The starting design is a 114-residue nanobody directed at a bacterial acylphosphatase, and it has no well-defined position on that target. All structures and binding effects here are model predictions, not experimental findings.

Target: MREPIRRRYFAKGSVQGVGYRIFALRAAEMLSVKGWVRNLPDGRTVEVVGEADNHTLRAFEGQLRVGPDGALVQILERVDPDEDELLSGFEIRP

Starting binder: DVQLQESGGGLVQAGGSLRLSCAASGSVSRFVAMGWWRQAPGKEREFVARIIFLESTLLADSVKGRFTISIDSAENTLALQMNRLKPEDTAVYYCFALSGRIYWGQGTQVTVSS

Predicted structure:
């Protein structure tokens, strides 16, 4: 069994108020990705954490770069997560 | 728009086998993922199996070792081979595909008698 890895993303552009968080949640459920998604206060960034094997995260990242109809994802920035939080599912956070 | 059509359902005795197929309009290679969910009467829809990038598979624990998921590129279909069927596998089986949007088929009934 492949070891899960954790990645953190900032999706930047026209990504708030367009259903991006629900889109991410549904993609994660269909792909079995653990993590969370939230809007940042700047009005232009969505933060996403995903945990799964590498093949699954490649698929998830592909979805995050596309986003729902009406979104414009100009940048999907990947950074290292800095927390050891246990994740049990995928959720939308404040 | 994407259309998915399931086939291969039916009535089978416990211990038997069935092969479900899901035909997609357009090439199956365009989808990030395809797979199967099922829903028994009075229960919530539950995950059965999926395949990512036509290669990487995941099966639910309850069907591991009995079911196999695959893509037939020549037929442009997704398949679910179901062996050693049990009465608790009785459900409507739904094909799905993921490519930005989630597409669902209309479902095919599988009934396993004792």
């Amino acid at each position: 069994m492949r070891e899960p890895i954790r990645r953190r993303y900032f999706a930047k552009g026209s990504v708030q108020g367009v259903g991006y968080r629900i889109f991410a949640l549904r993609a994660a459920e269909m792909l079995s990705v653990k993590g969370w998604v939230r809007n940042l206060p700047d009005g232009r960034t969505v933060e996403v954490v995903g945990e799964a094997d590498n093949h699954t995260l490649r698929a998830f990242e592909g979805q995050l770069r596309v986003g729902p109809d009406g979104a414009l994802v100009q940048i999907l920035e990947r950074v290292d997560p800095d927390e050891d939080e246990l994740l049990s599912g995928f959720e939308i956070r404040p | 728009d994407v259309q998915l059509q399931e086939s291969g359902g039916g009535l089978v005795q416990a211990g038997g086998s069935l092969r479900l197929s899901c035909a997609a309009s357009g090439s199956v290679s365009r989808f990030v993922a395809m797979g199967w969910w099922r829903q028994a009467p009075g229960k919530e829809r539950e995950f059965v199996a999926r395949i990512i990038f036509l290669e990487s598979t995941l099966l639910a624990d309850s069907v591991k070792g009995r079911f196999t998921i695959s893509i037939d590129s020549a037929e442009n279909t997704l398949a679910l081979q179901m062996n050693r069927l049990k009465p608790e596998d009785t459900a409507v089986y739904y094909c799905f595909a993921l490519s930005g949007r989630i597409y669902w088929g209309q479902g095919t009934q599988v009934t396993v008698s004792s």

Numbering runs sequentially along each chain rather than by an antibody scheme. Every swap is in the binder, and each mutant is compared with the current lead, the best design so far.

Is binding to the target diminished in the L98H mutant?

Prediction: Yes, diminished. With either leucine or the more polar histidine at this CDR3 position, the binder's placement is uncertain, so contacts cannot explain the drop.

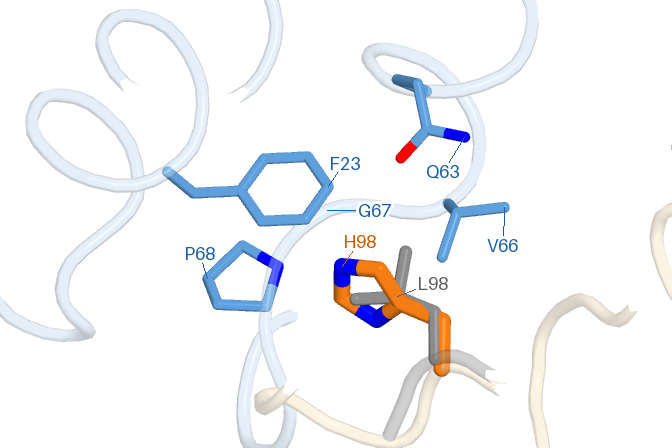
L98H near target F23, Q63 and V66, with the old binder laid onto the new pose, the old side chain gray, the new one orange and target residues blue. Dashes in these pictures mark polar contacts in a single prediction; some don't hold up in repeat predictions, and the text doesn't count them.

Say we engineer L98F into the binder. Gain, loss, or no real change in binding?

Prediction: Gain. The binder now has a defined pose, with F98 against target A27, M30 and L31 on one helix and Q63 on another. A broad, nonpolar ring plausibly covers this largely hydrophobic patch better than leucine. This mutant becomes the current lead.

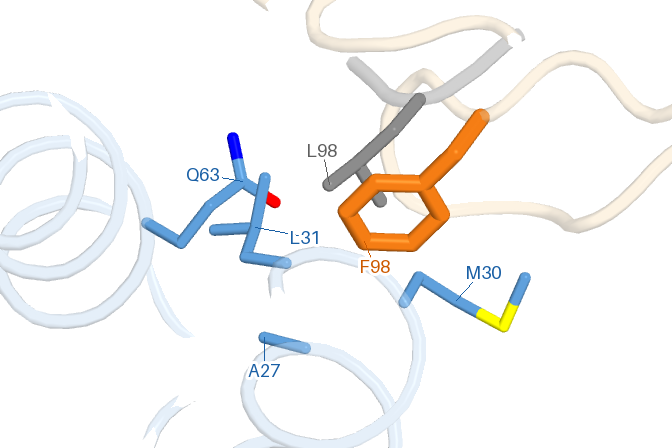
L98F with target A27, M30, L31 and Q63.

Does R50G damage binding to the target?

Prediction: It does; binding suffers badly. In CDR2, R50 hydrogen bonds to target T56 and to the backbone of target L31. Glycine has no side chain to make either bond, which probably explains why the pose becomes unreliable.

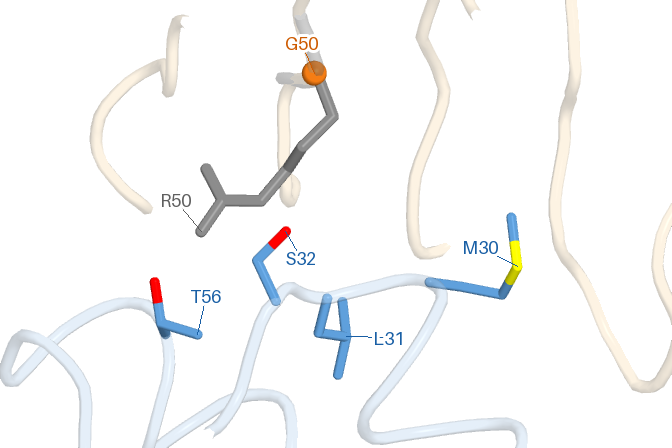
R50G laid onto the earlier design's pose, with target L31, S32 and T56.

Is the G100I mutant predicted to be the better binder here?

Prediction: No, worse. G100, in CDR3, only grazes target Q63, and with isoleucine the binder has no clear placement. Perhaps the loop, as it stands, cannot accommodate a branched side chain.

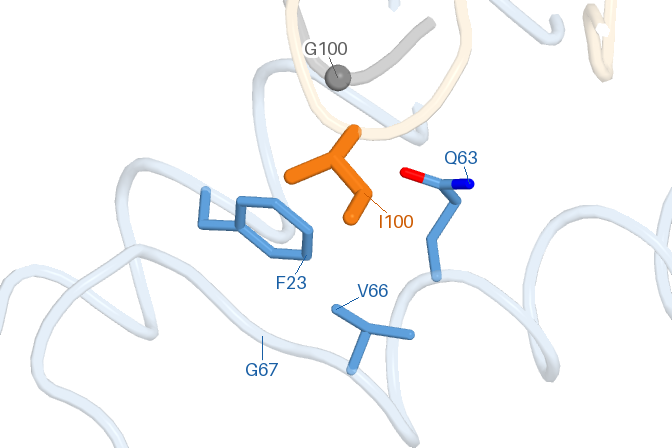
G100I with target F23, Q63, V66 and G67.

Does the G100S mutant show diminished binding?

Prediction: Yes, diminished. Even a small, polar serine trades the light touch on target Q63 for an uncertain pose. In this version of the loop, glycine's flexibility may matter.

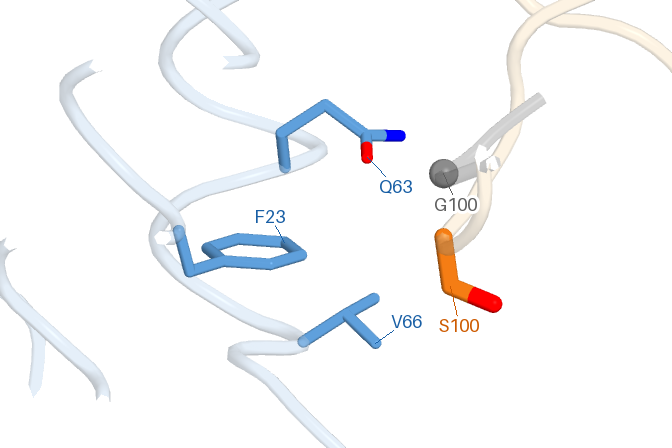
G100S with target F23, Q63 and V66.

Suppose we introduce F96I. Does binding rise, fall or hold?

Prediction: It falls. F96, in CDR3, rests against target M30, and the isoleucine mutant cannot be placed reliably. Aromatic rings pair well with methionine, so being hydrophobic may not be enough here.

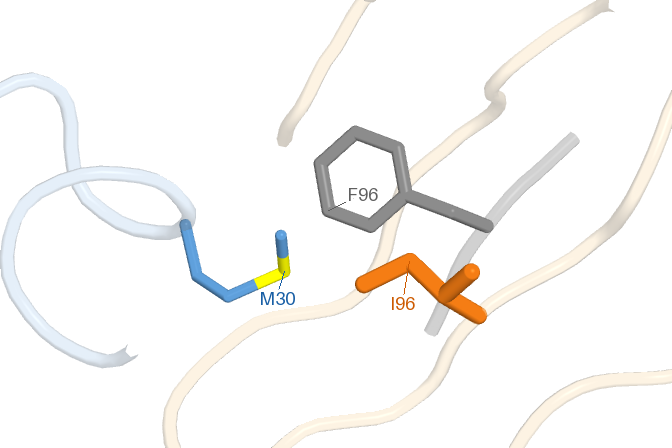
F96I with target M30.

Consider whether S99N damages binding to the target.

Prediction: It doesn't; binding improves. S99, in CDR3, has no consistent contact, while the longer asparagine just reaches target Q63. That is too little to explain the gain by itself, but this mutant becomes the current lead.

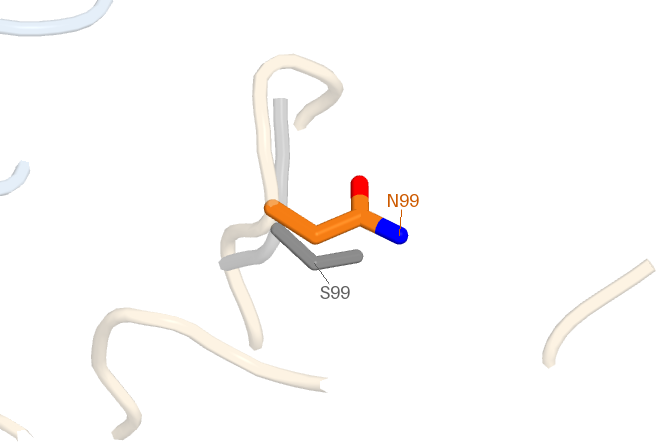
S99N, with no target residue close enough to be drawn.

With N99 in place, is the G100I mutant predicted to be the better binder?

Prediction: Yes, far better. G100 by now makes a backbone hydrogen bond to target Q63. Isoleucine keeps it and adds nonpolar packing against target F23 and V66. Elsewhere, binder N99 gains a hydrogen bond to Q63, and binder V32 meets target A59.

The same swap was unfavorable beside S99, so asparagine probably sets the loop where isoleucine can reach this patch. A rejected swap can deserve another look once its neighbor changes. The current lead now carries L98F/S99N/G100I.

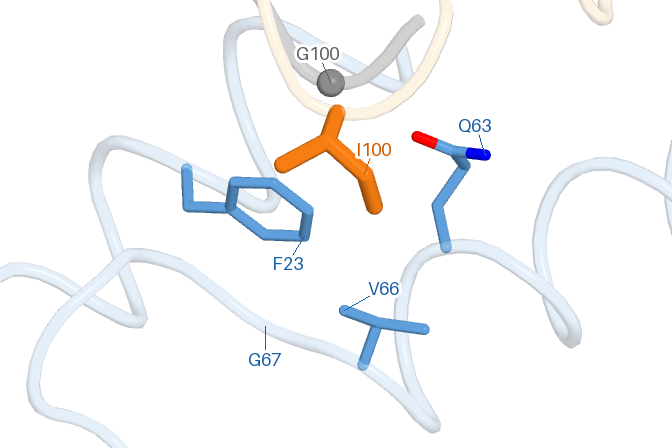
G100I in the N99 background, with target F23, Q63 and V66.

Is binding diminished in the I102F mutant?

Prediction: Yes, greatly. I102, in CDR3, lies against target R26 and M30, and phenylalanine leaves the binder without a dependable pose. The ring may be too bulky for this spot on the helix.

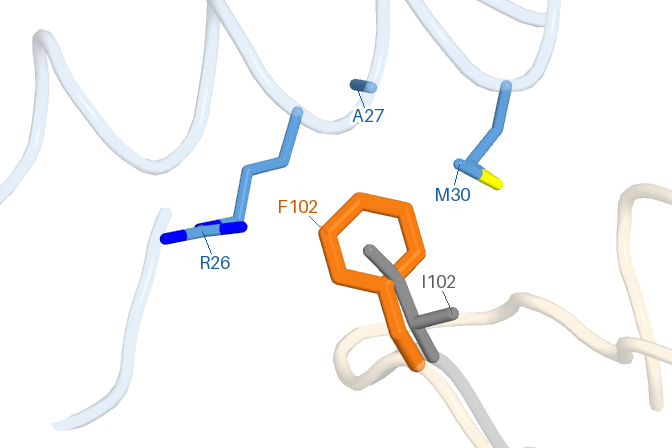
I102F with target R26, A27 and M30.

Say we engineer in R50I. Gain, loss, or no real change?

Prediction: A large loss. Isoleucine cannot replace arginine's hydrogen bonds to target T56 and the L31 backbone, and no clear pose remains. Nonpolar bulk seems no substitute for a long hydrogen-bond donor.

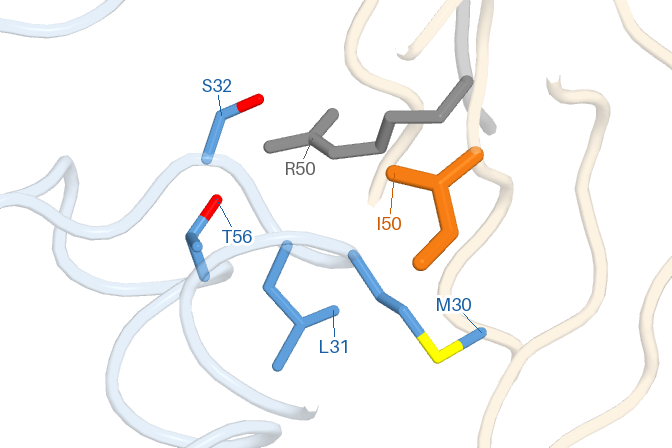
R50I with target L31, S32 and T56.

Does reverting with F98L damage binding?

Prediction: It does; binding suffers. Leucine keeps phenylalanine's contacts with target L31 and Q63 but gives up A27 and M30. Binder I100 picks up packing on Q63, while binder N99 loses its hydrogen bond there. The ring's wider reach apparently still matters, so F98 stays.

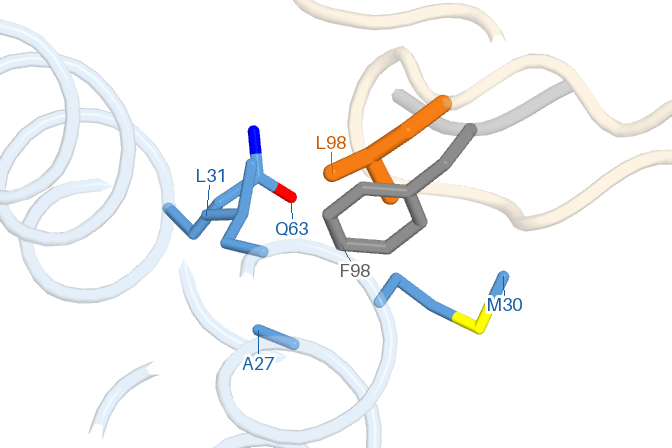
F98L with target A27, M30, L31 and Q63.

Is the N99I mutant predicted to be the better binder here?

Prediction: No, far worse. Isoleucine is close to asparagine in size but lacks the amide that hydrogen bonds to target Q63, and the pose becomes uncertain. Since serine also fared worse, this position appears to need both polarity and reach.

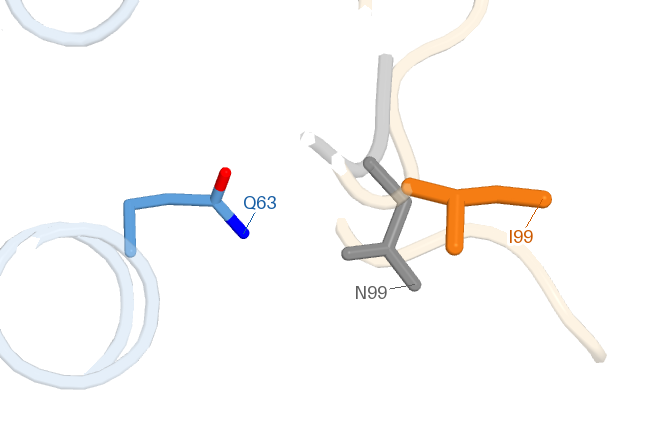
N99I with target Q63.

Does the S56K mutant show diminished binding?

Prediction: No, it is essentially undiminished. In CDR2, S56 sits against target H55, and lysine does the same. Its length and positive charge bring no new interaction, and the current lead keeps its place.

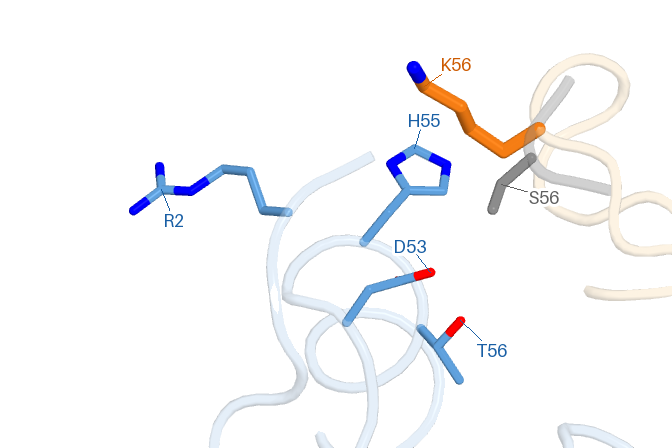
S56K with target D53, H55 and T56.

Suppose we introduce F96K. Does binding rise, fall or hold?

Prediction: It falls steeply. The ring that lay on target M30 gives way to a flexible, charged chain, and the binder has no settled position. Like isoleucine, lysine lacks an aromatic face, and its charge likely suits methionine poorly.

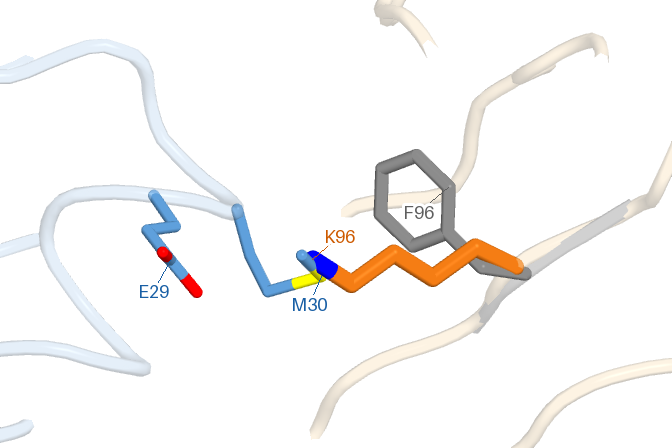
F96K laid onto the earlier design's pose, with target E29 and M30.

Consider whether R50M damages binding to the target.

Prediction: It does; binding suffers severely. Methionine packs against target L31 but makes neither of arginine's hydrogen bonds. Binder F53 gains contact with target R58, yet binder V32, W37 and I52 lose their packing on target A59, M30 and L31, respectively. Together with the glycine and isoleucine mutants, this suggests that R50's bonds hold the surrounding interface in register.

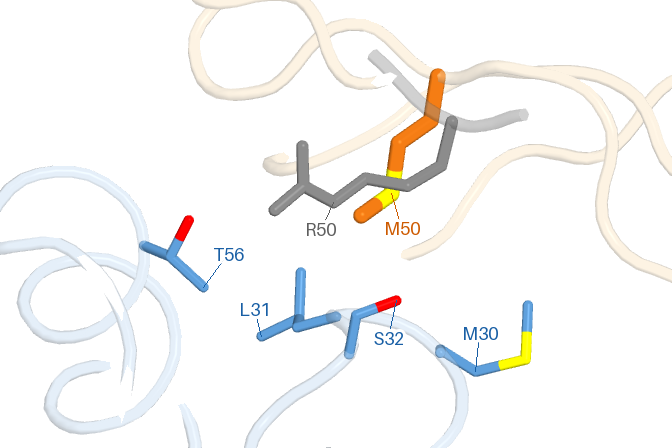
R50M with target L31, S32 and T56.

Is the A33Y mutant predicted to be the better binder here?

Prediction: No, far worse. A33, in CDR1, only brushes target L31, and with tyrosine no reliable pose is found. A light contact need not mean spare room, and the large ring probably crowds the interface.

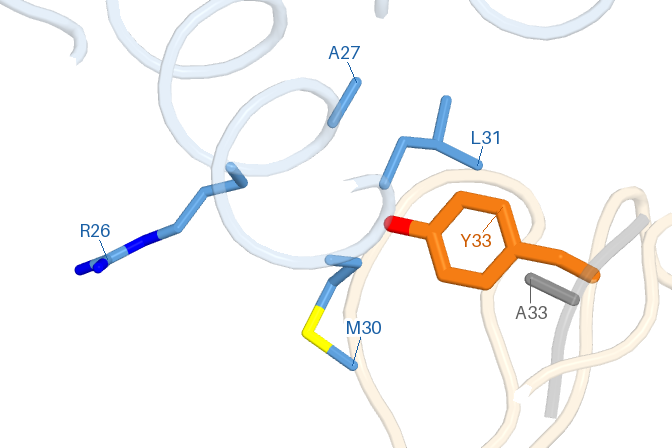
A33Y with target A27, M30 and L31.

Is binding diminished in the S56A mutant?

Prediction: No, it is about the same. Alanine rests on target H55 just as serine does, so the hydroxyl seems to contribute little. The current lead is unchanged.

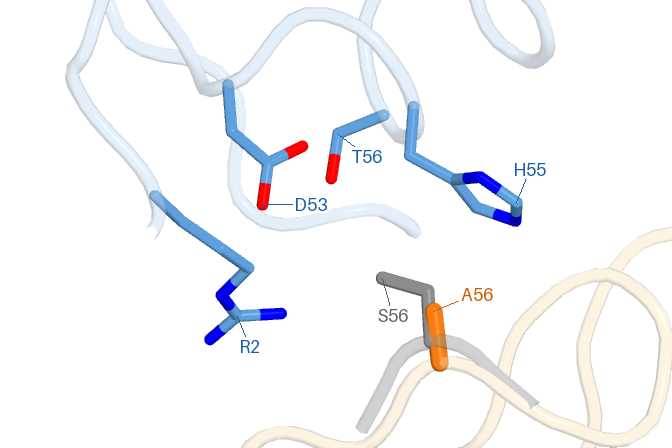
S56A with target D53, H55 and T56.

Say we engineer in S56H. Gain, loss, or no real change?

Prediction: Gain. Histidine keeps the packing on target H55 and adds a hydrogen bond to it, while binder F53 gains contact with target R58. Serine, lysine and alanine only pack here, so a ring with suitably placed nitrogens likely makes the difference. This mutant becomes the current lead.

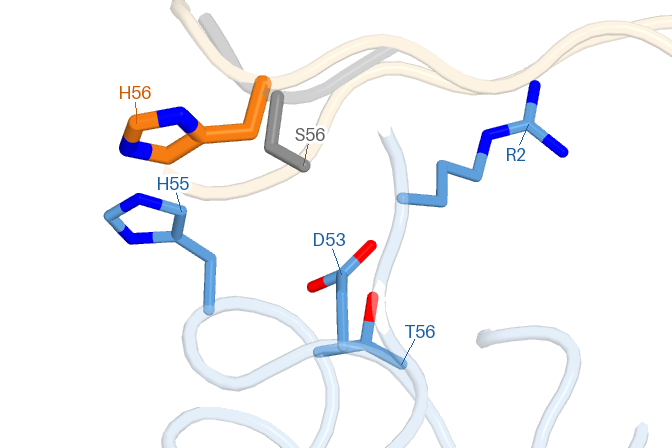
S56H with target D53, H55 and T56.

The best design overall carries S56H/L98F/S99N/G100I. It is predicted to bind far better than the start, with a well-defined interface.

Final binder: DVQLQESGGGLVQAGGSLRLSCAASGSVSRFVAMGWWRQAPGKEREFVARIIFLEHTLLADSVKGRFTISIDSAENTLALQMNRLKPEDTAVYYCFAFNIRIYWGQGTQVTVSS

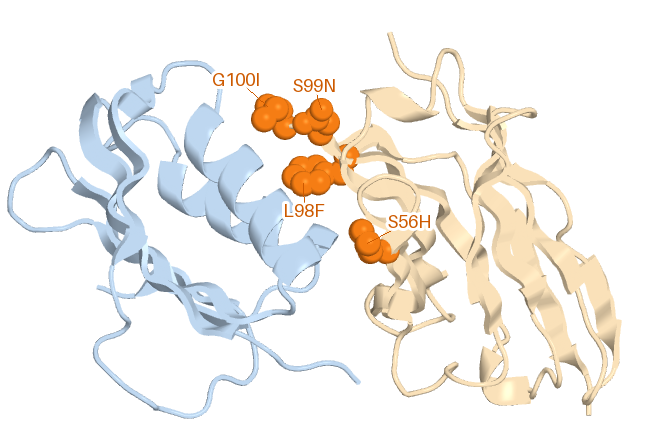
The final complex, with the target pale blue, the binder pale orange and the side chains that differ from the start as orange spheres.

So what does this target want? The predictions favor a binder that covers two of its helices with nonpolar side chains, supported by well-placed hydrogen bonds. In CDR3, they favor phenylalanine at 98 across target A27, M30, L31 and Q63, and phenylalanine at 96 and isoleucine at 102 against M30. Asparagine at 99 bonds to Q63, and with it present, isoleucine at 100 reaches F23 and V66. In CDR2, they favor arginine at 50 for target T56 and the L31 backbone, and histidine at 56 for H55.

Other modelled contacts were never tested by a swap. Binder R101 forms a salt bridge with target D69, and framework W104 lies on M30. Binder V32, I52 and F53 gather around target A59, with I52 also meeting L31 and T56, and F53 meeting R58.

On the binder, the predictions argue against giving up the hydrogen bonds at 50 or 99, replacing the phenylalanines at 96 or 98 with nonaromatic or more polar side chains, and putting large rings at 33 or 102.